# Side-chain swaps in a minibinder against homeobox protein HD-8

A helical leucine, ringed by binder side chains, marks the centre of the site on the target, homeobox protein HD-8 from Nosematidae. All structures and binding effects described here come from computational prediction, not from experiment.

Target sequence: MDEKEYDTVIGLLKLKSMNKSQTPHVKSKKTLKQKRILERVFQITSYPSSITQQDISIILNIPQRSVQIWFQNARHKLKNRTNKDELLDDNNEIPPSVLFKLVNDNKI

Starting binder, 80 residues: SEEEELERLLRFKEWLRREYAYYIRELAMPMVERKRRELGENSPIYKALAKLLSESIEDYRSVERDIRELRERIREVRAQ

The two are predicted to dock like this:
């Protein structure tokens, strides 16, 4: 699918999210697939923009606060493990087409 | 006020109806038809996109119902 087609899909998913009634924030368990996708995004940037976090939330069907917390925890874990600041503070806005490709990658 | 909250929600639903109509008619329907021709009806990609389109059409119809109900409720509140 090309970038325009991915943008169409993401646009419809955003409208669906906006149409939902207010839902209480609920702690949820992430699937193995969702975790792997978040880790792939983290390899692109440790500091995704708020717009990118919103897109991740919609695409993965995870509350945006849970995405935010996941990245906070991932940054903390990396900093403690390396005893260095190897956080990637660039590429903060990831195009929806890139996010959708990560989700639809058929590799194991 | 109740009237102000209903009017705000009505404006939101009217905006949402316009966005759905644009995305469905101008973007999604041509895209799904193009994928049907390119990949065939048995393609997992085509099937996923067709399901999304079908769900979007249902959501659009639900938004139209919401608008009618909001307009009626606003008339009732104004008549009090």
């Amino acid at each position: 699918m090309d970038e325009k087609e991915y943008d169409t899909v993401i646009g419809l998913l955003k409208l669906k999210s906006m149409n939902k009634s207010q839902t209480p924030h609920v702690k949820s368990k992430k699937t193995l697939k969702q975790k792997r996708i978040l880790e792939r995004v983290f390899q692109i940037t440790s500091y995704p923009s708020s717009i990118t976090q919103q897109d991740i939330s919609i695409i993965l069907n995870i509350p945006q606060r849970s995405v935010q917390i996941w990245f906070q925890n991932a940054r903390h874990k990396l900093k403690n493990r390396t005893n260095k600041d190897e956080l990637l503070d660039d590429n903060n806005e990831i195009p929806p087409s890139v996010l959708f490709k990560l989700v639809n990658d058929n590799k194991i | 006020s109740e009237e102000e909250e209903l009017e705000r929600l009505l404006r939101f639903k009217e905006w949402l109806r316009r966005e759905y109509a644009y995305y469905i008619r101008e973007l999604a329907m041509p895209m799904v038809e193009r994928k049907r021709r390119e990949l065939g009806e048995n393609s997992p990609i085509y099937k996923a996109l067709a399901k999304l389109l079908s769900e979007s059409i249902e959501d659009y119809r639900s938004v139209e119902r919401d608008i009618r109900e909001l307009r009626e409720r606003i008339r009732e509140v104004r008549a009090q």

That leucine is the target's Leu15. The binder's first helix runs across it, from target Asn19 to Glu5, while the second covers target Met1, Val9 and Leu12 and forms salt bridges with Lys16. Each mutant is built on and compared with the reference, the best design so far, initially the starting binder.

## W15E/Y23R/P30N

Binder Trp15 lies against target Leu15 and Met18, and binder Tyr23 covers target Thr8, Gly11, Leu12 and Leu15. Binder Pro30 has no steady contact. With these swaps, the binder is predicted to bind less readily. No reliable pose emerges, perhaps because two charges replace rings on a largely nonpolar surface.

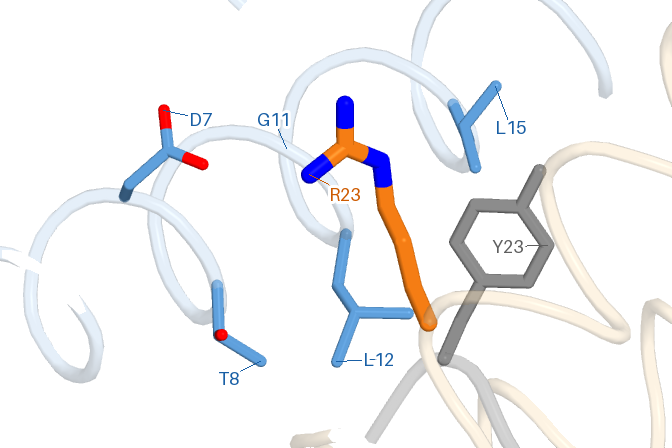
Y23R near target Thr8, Gly11, Leu12 and Leu15, with the old side chain gray, the new one orange and target residues blue. These views use one predicted model apiece and draw its polar contacts as dashes; the discussion ignores those that don't recur across predictions.

## M31K/L49M

Binder Met31 rests on target Glu5, Thr8 and Val9, and binder Leu49 on target Met1. If M31K/L49M is applied, predicted binding goes down. The binder's placement becomes uncertain. Methionine keeps position 49 nonpolar, so the charge at 31 is the likelier cause, though neither swap is tested alone.

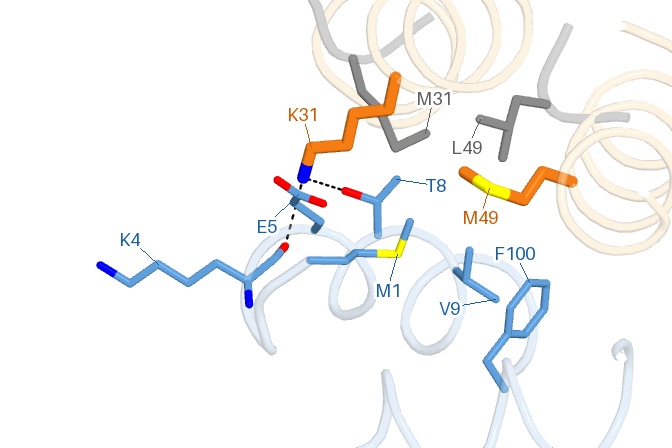
M31K/L49M near target Met1, Glu5, Thr8 and Val9.

## E19W/Y20L

Binder Glu19 and Tyr20 both touch target Leu15, and the tyrosine also hydrogen-bonds to the backbone of target Lys16. Due to E19W/Y20L, the modelled interaction is reinforced, and this mutant becomes the reference.

Both new residues keep the Leu15 contact, and Trp19 also reaches target Pro96. The pose shifts: binder Phe12 and Trp15 gain target Ile58, Trp15 hydrogen-bonds to target Asp55, and binder Leu16 leaves target Leu15. Broader nonpolar burial probably outweighs the lost backbone bond.

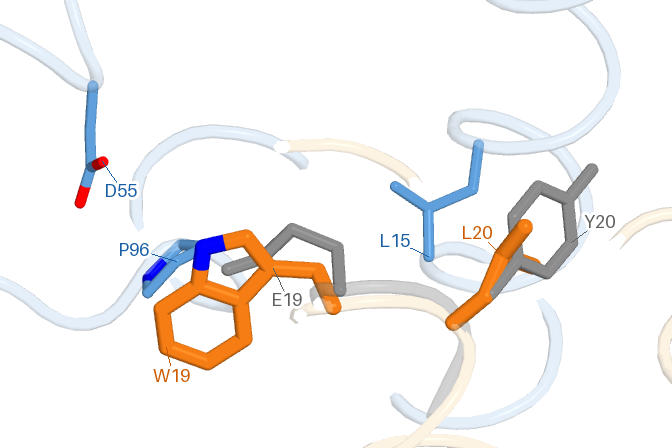
E19W/Y20L near target Leu15, Asp55 and Pro96, with the old binder laid onto the new pose.

## L27I/R34H

Binder Leu27 sits on target Thr8, and binder Arg34 forms a salt bridge with target Glu5. The modelled interface after L27I/R34H is much less stable, with no dependable pose. Histidine is shorter than arginine and mostly neutral, so the bridge may fail, while isoleucine's branching near the backbone may fit Thr8 poorly.

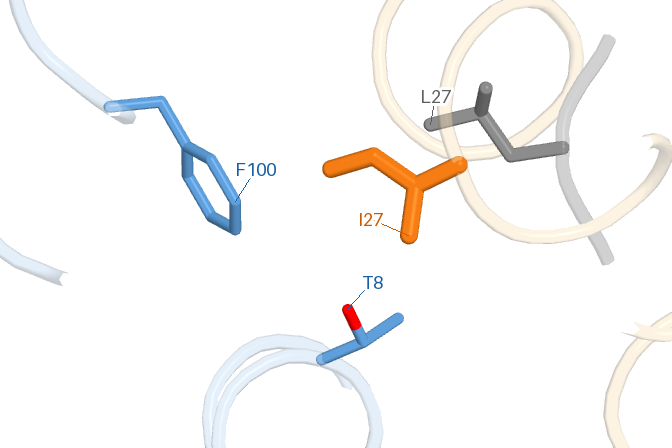
L27I near target Thr8 and Phe100.

## K13N/W15Y

Binder Lys13 hydrogen-bonds to target Asn19. Binder Trp15 now contacts target Leu15, Met18, Ile58, Ile59 and Phe100 and bonds to Asp55. Carrying K13N/W15Y, the binder is expected to bind less readily.

It adopts a different pose, with Asn13 bonded to target Lys16. Tyr15 keeps target Asp55 and Ile58 and gains Leu12, but loses the other partners. The smaller ring may be unable to span the same surface.

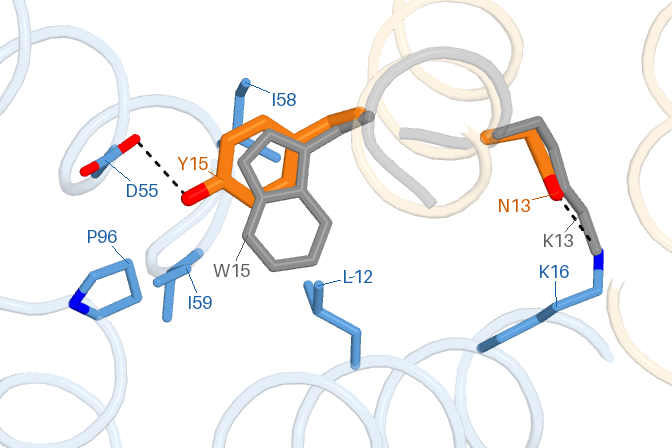
K13N/W15Y near target Leu12, Lys16, Asp55 and Ile58, with the old binder laid onto the new pose.

## Y23R/L52P

Binder Tyr23 covers target Thr8, Gly11, Leu12, Leu15, Ser97 and Phe100, and binder Leu52 touches target Val9 and Leu12. With Y23R/L52P applied, computed binding falls sharply and no pose is reliable. Arginine would bury a charge, and proline probably distorts the second helix.

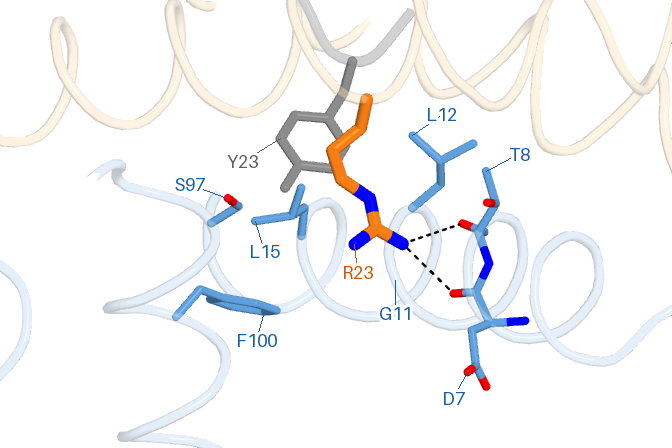
Y23R near target Gly11, Leu12, Leu15 and Phe100.

## K13M/L20A

Binder Lys13 bonds to target Asn19, and binder Leu20 lies against target Leu15. These swaps severely undermine the predicted interaction, leaving the pose unresolved. Methionine cannot donate lysine's hydrogen bond, and alanine may leave a gap beside Leu15.

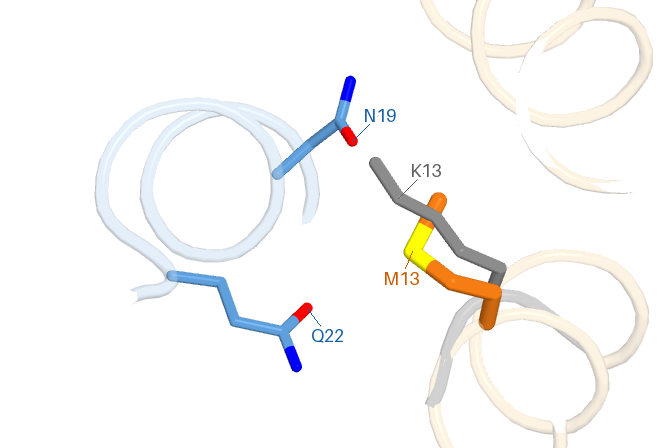
K13M near target Asn19 and Gln22, laid onto the reference pose.

## L9Y/E55L

Binder Leu9 grazes target Gln22, and binder Glu55 forms a salt bridge with target Lys16. The modelled interface after L9Y/E55L is plausibly as stable as before, and the reference stays.

Tyr9 settles on target Thr23 and Pro24, Leu55 only brushes target Lys16, and binder Leu49 loses target Met1. The new packing may offset these losses, or none of these contacts may matter much.

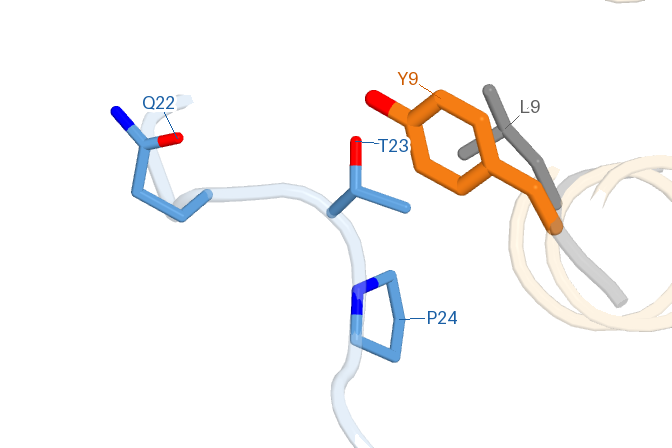
L9Y near target Gln22, Thr23 and Pro24.

## M31E/L52R

Binder Met31 contacts target Glu5, Thr8 and Val9, and binder Leu52 contacts target Val9 and Leu12. With M31E/L52R, the binder is predicted to bind far less readily. It finds no convincing pose. Both swaps put charge beside Val9, where shedding water is likely costly, and the glutamate may also repel target Glu5.

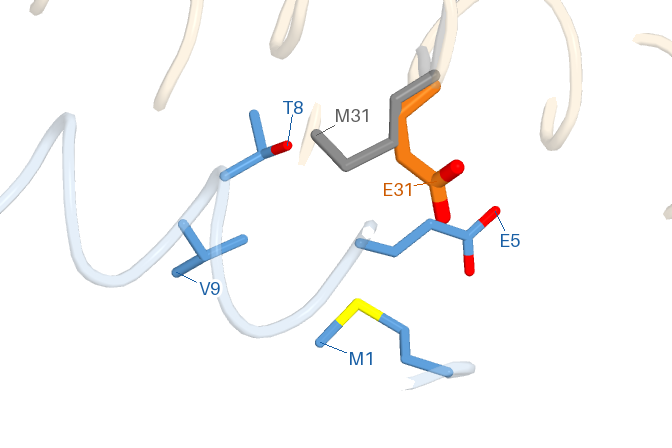
M31E near target Glu5, Thr8 and Val9, laid onto the reference pose.

## E5I/F12K

Binder Glu5 has no steady contact, while binder Phe12 lies on target Met18 and Ile58. If E5I/F12K is applied, predicted binding rises greatly, and the mutant becomes the reference.

Lys12 still rests on target Met18 and hydrogen-bonds to the backbone of target Met18 and Ser21. Ile5 lightly touches target Pro24, and binder Leu16 gains target Leu15 and Met18. Lysine plausibly suits this spot, where the target helix gives way to a loop: its carbon chain packs while its amine meets exposed carbonyls. Its share of the gain is not isolated.

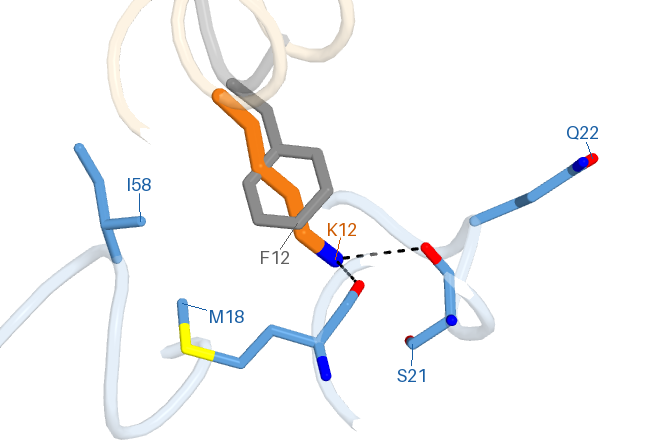
F12K near target Met18, Ser21 and Ile58.

## K13Y/Y23L

Binder Lys13 bonds to the side chain and backbone of target Asn19, and binder Tyr23 covers target Thr8, Gly11, Leu12, Leu15 and Phe100. Due to K13Y/Y23L, the computed interaction is badly undermined, with no trustworthy pose. Leucine may be too small to fill the hollow over Gly11, and a rigid tyrosine may not reproduce lysine's bonds.

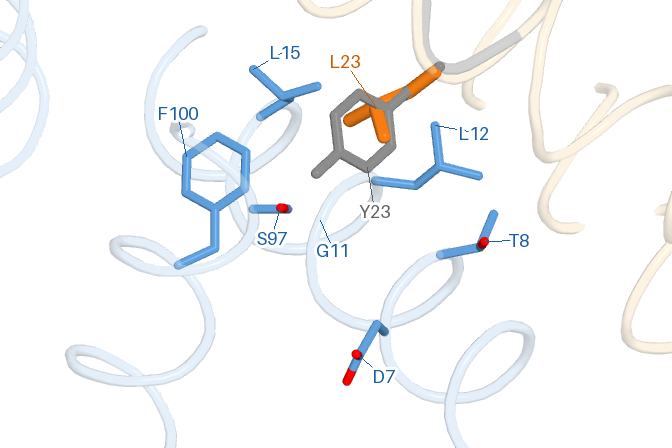
Y23L near target Gly11, Leu12, Leu15 and Phe100, laid onto the reference pose.

## R11N/K12E

Binder Arg11 skims target Gln54, and binder Lys12 holds the backbone of target Met18 and Ser21. The predicted interface after R11N/K12E is far less stable. Neither new residue keeps a steady contact. Glutamate cannot donate hydrogen bonds to carbonyls, which makes position 12 the likelier source of the loss.

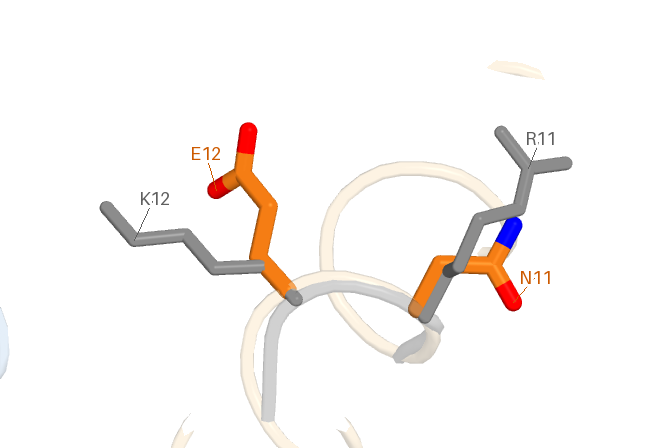
R11N/K12E with the old binder laid onto the new pose and no target residue close enough to draw.

## I45L/K47Q

Binder Ile45 and Lys47, on the second helix, make no steady target contact. With I45L/K47Q, the binder is expected to bind about as before, and the reference is unchanged. Leu45 reaches target Met1, while Gln47 has no partner. Packing on the target's very first residue seems to add little.

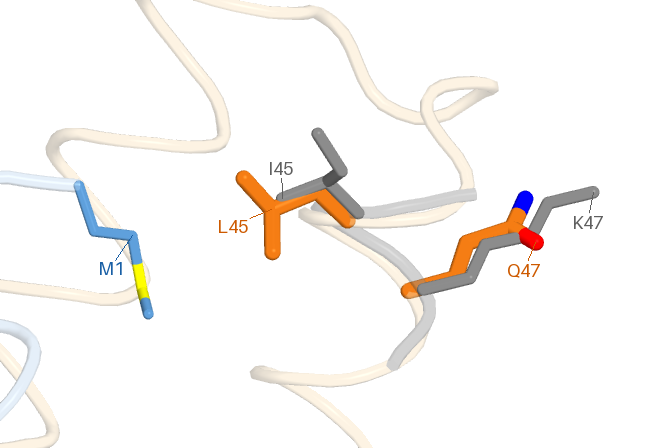
I45L/K47Q near target Met1.

## E14K/I45L/E72R

Binder Glu14, Ile45 and Glu72 all lack steady target contacts. If these swaps are applied, modelled binding goes up, and the mutant becomes the reference.

Leu45 again meets target Met1, while Lys14 and Arg72 have no steady partner. The contacts do not explain the gain, since the same leucine appears in the neutral I45L/K47Q mutant. The charge reversals may act indirectly, through overall charge or helix stability.

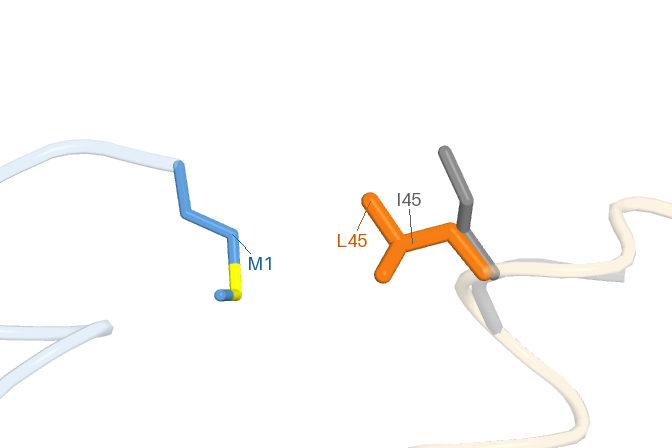
I45L near target Met1.

## K13G/L27T

Binder Lys13 bonds to target Asn19, and binder Leu27 rests on target Thr8. Due to K13G/L27T, the predicted interaction is greatly weakened and the pose is uncertain. Glycine removes the bonding side chain and may loosen the helix. Threonine, like isoleucine earlier, branches near the backbone and may cover Thr8 poorly.

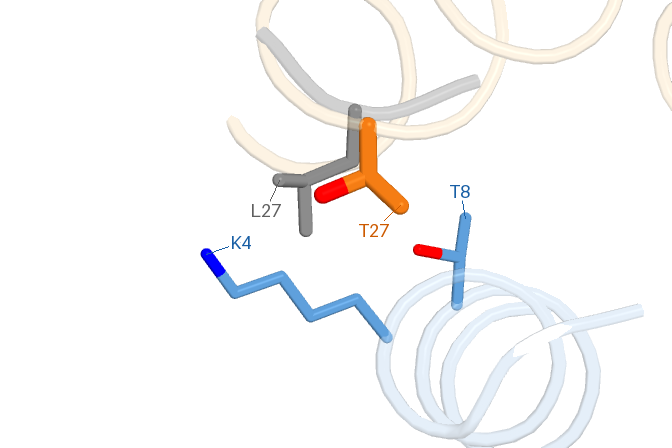
L27T near target Lys4 and Thr8, laid onto the reference pose.

## I5L/R34K/L52Y

Binder Ile5 now lies against target Pro24, binder Arg34 pairs with target Glu5, and binder Leu52 touches target Val9 and Leu12. The computed interface after these swaps is much less stable, and no pose is dependable. The first two are conservative, so crowding by Tyr52 is a reasonable guess, though lysine may also replace arginine imperfectly.

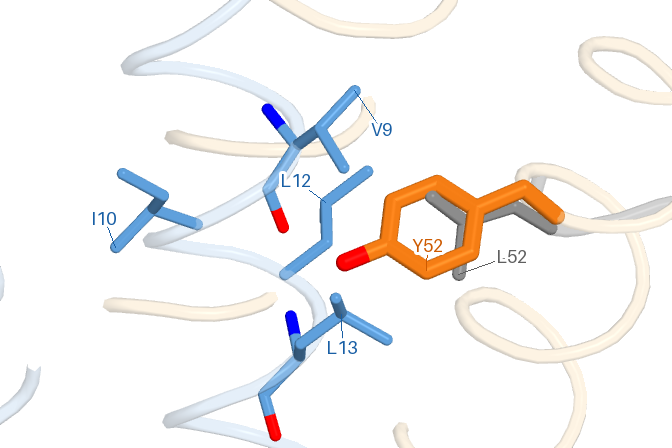
L52Y near target Val9, Leu12 and Leu13, laid onto the reference pose.

## R8Y/R11S/L49D

Binder Arg8 brushes target His25, Asn61 and Pro63, binder Arg11 skims target Gln54, and binder Leu49 sits on target Met1. Carrying these swaps, the binder is predicted to bind far less readily. It has no settled pose. Aspartate puts an acid into a nonpolar contact near the target's acidic N-terminal stretch, and losing both arginines may add to the cost.

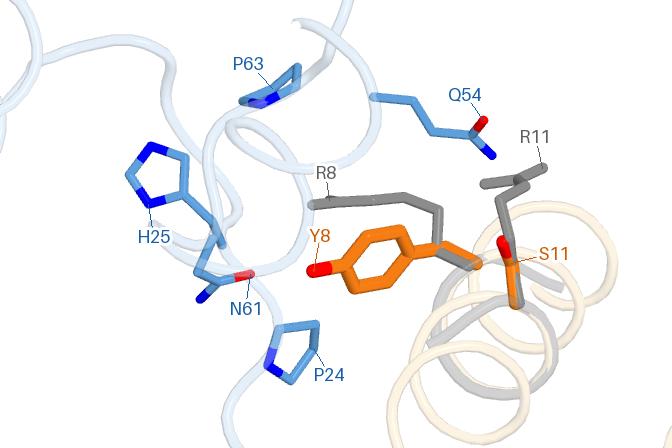
R8Y/R11S near target His25, Gln54, Asn61 and Pro63, laid onto the reference pose.

## M31R/D59S

Binder Met31 contacts target Glu5 and Thr8, and binder Asp59 forms a salt bridge with target Lys16. If M31R/D59S is applied, expected binding drops steeply, without a reliable pose. Serine gives up the bridge, and arginine, like lysine and glutamate before it, probably suits position 31 less well than a neutral chain.

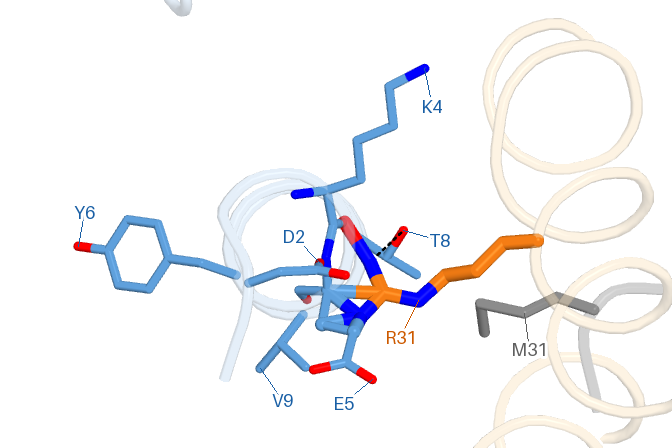
M31R near target Glu5, Thr8 and Val9.

## The final design

The best design carries E5I/F12K/E14K/E19W/Y20L/I45L/E72R. It is predicted to bind far better than the starting binder, and its interface is modelled with confidence.

Final sequence: SEEEILERLLRKKKWLRRWLAYYIRELAMPMVERKRRELGENSPLYKALAKLLSESIEDYRSVERDIRELRRRIREVRAQ

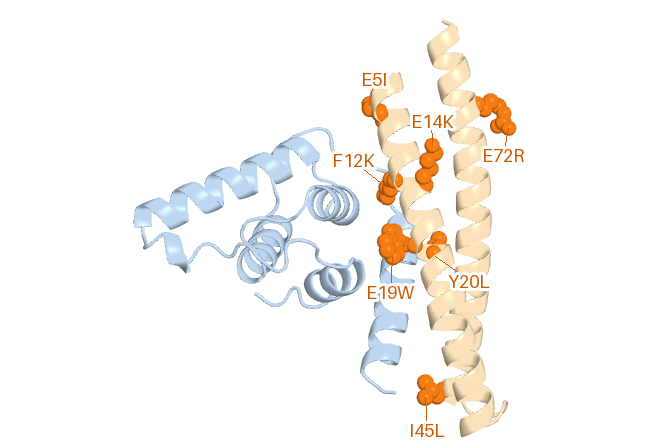
The final complex, with the target pale blue, the binder pale orange and side chains that differ from the start as orange spheres.

## What the target wants

The predictions favor a nonpolar core around target Leu15, with large rings at binder positions 15, 19 and 23 and leucines at 16 and 20. Binder Trp15 reaches target Ile58, Ile59 and Phe100 and bonds to Asp55, Trp19 reaches target Pro96, and Tyr23 lies over target Gly11. Binder Leu27, Met31, Leu49 and Leu52 extend this cover across target Thr8, Val9, Leu12 and Met1.

At the rim, the predictions favor long hydrogen-bond donors: binder Lys12 for the backbone of target Met18 and Ser21, and binder Lys13 for target Asn19. Binder Arg34 and Lys35 complement target Glu5, and binder Asp59 pairs with target Lys16. Binder Glu55 also pairs with that lysine but appears more replaceable.

Because swaps come in groups, the evidence on any one position is indirect. The predictions disfavor charge at binder positions 15, 23, 31, 49 and 52, an acid at 12, loss of lysine at 13, smaller side chains in the core, β-branching at 27, and proline or a bulky ring at 52.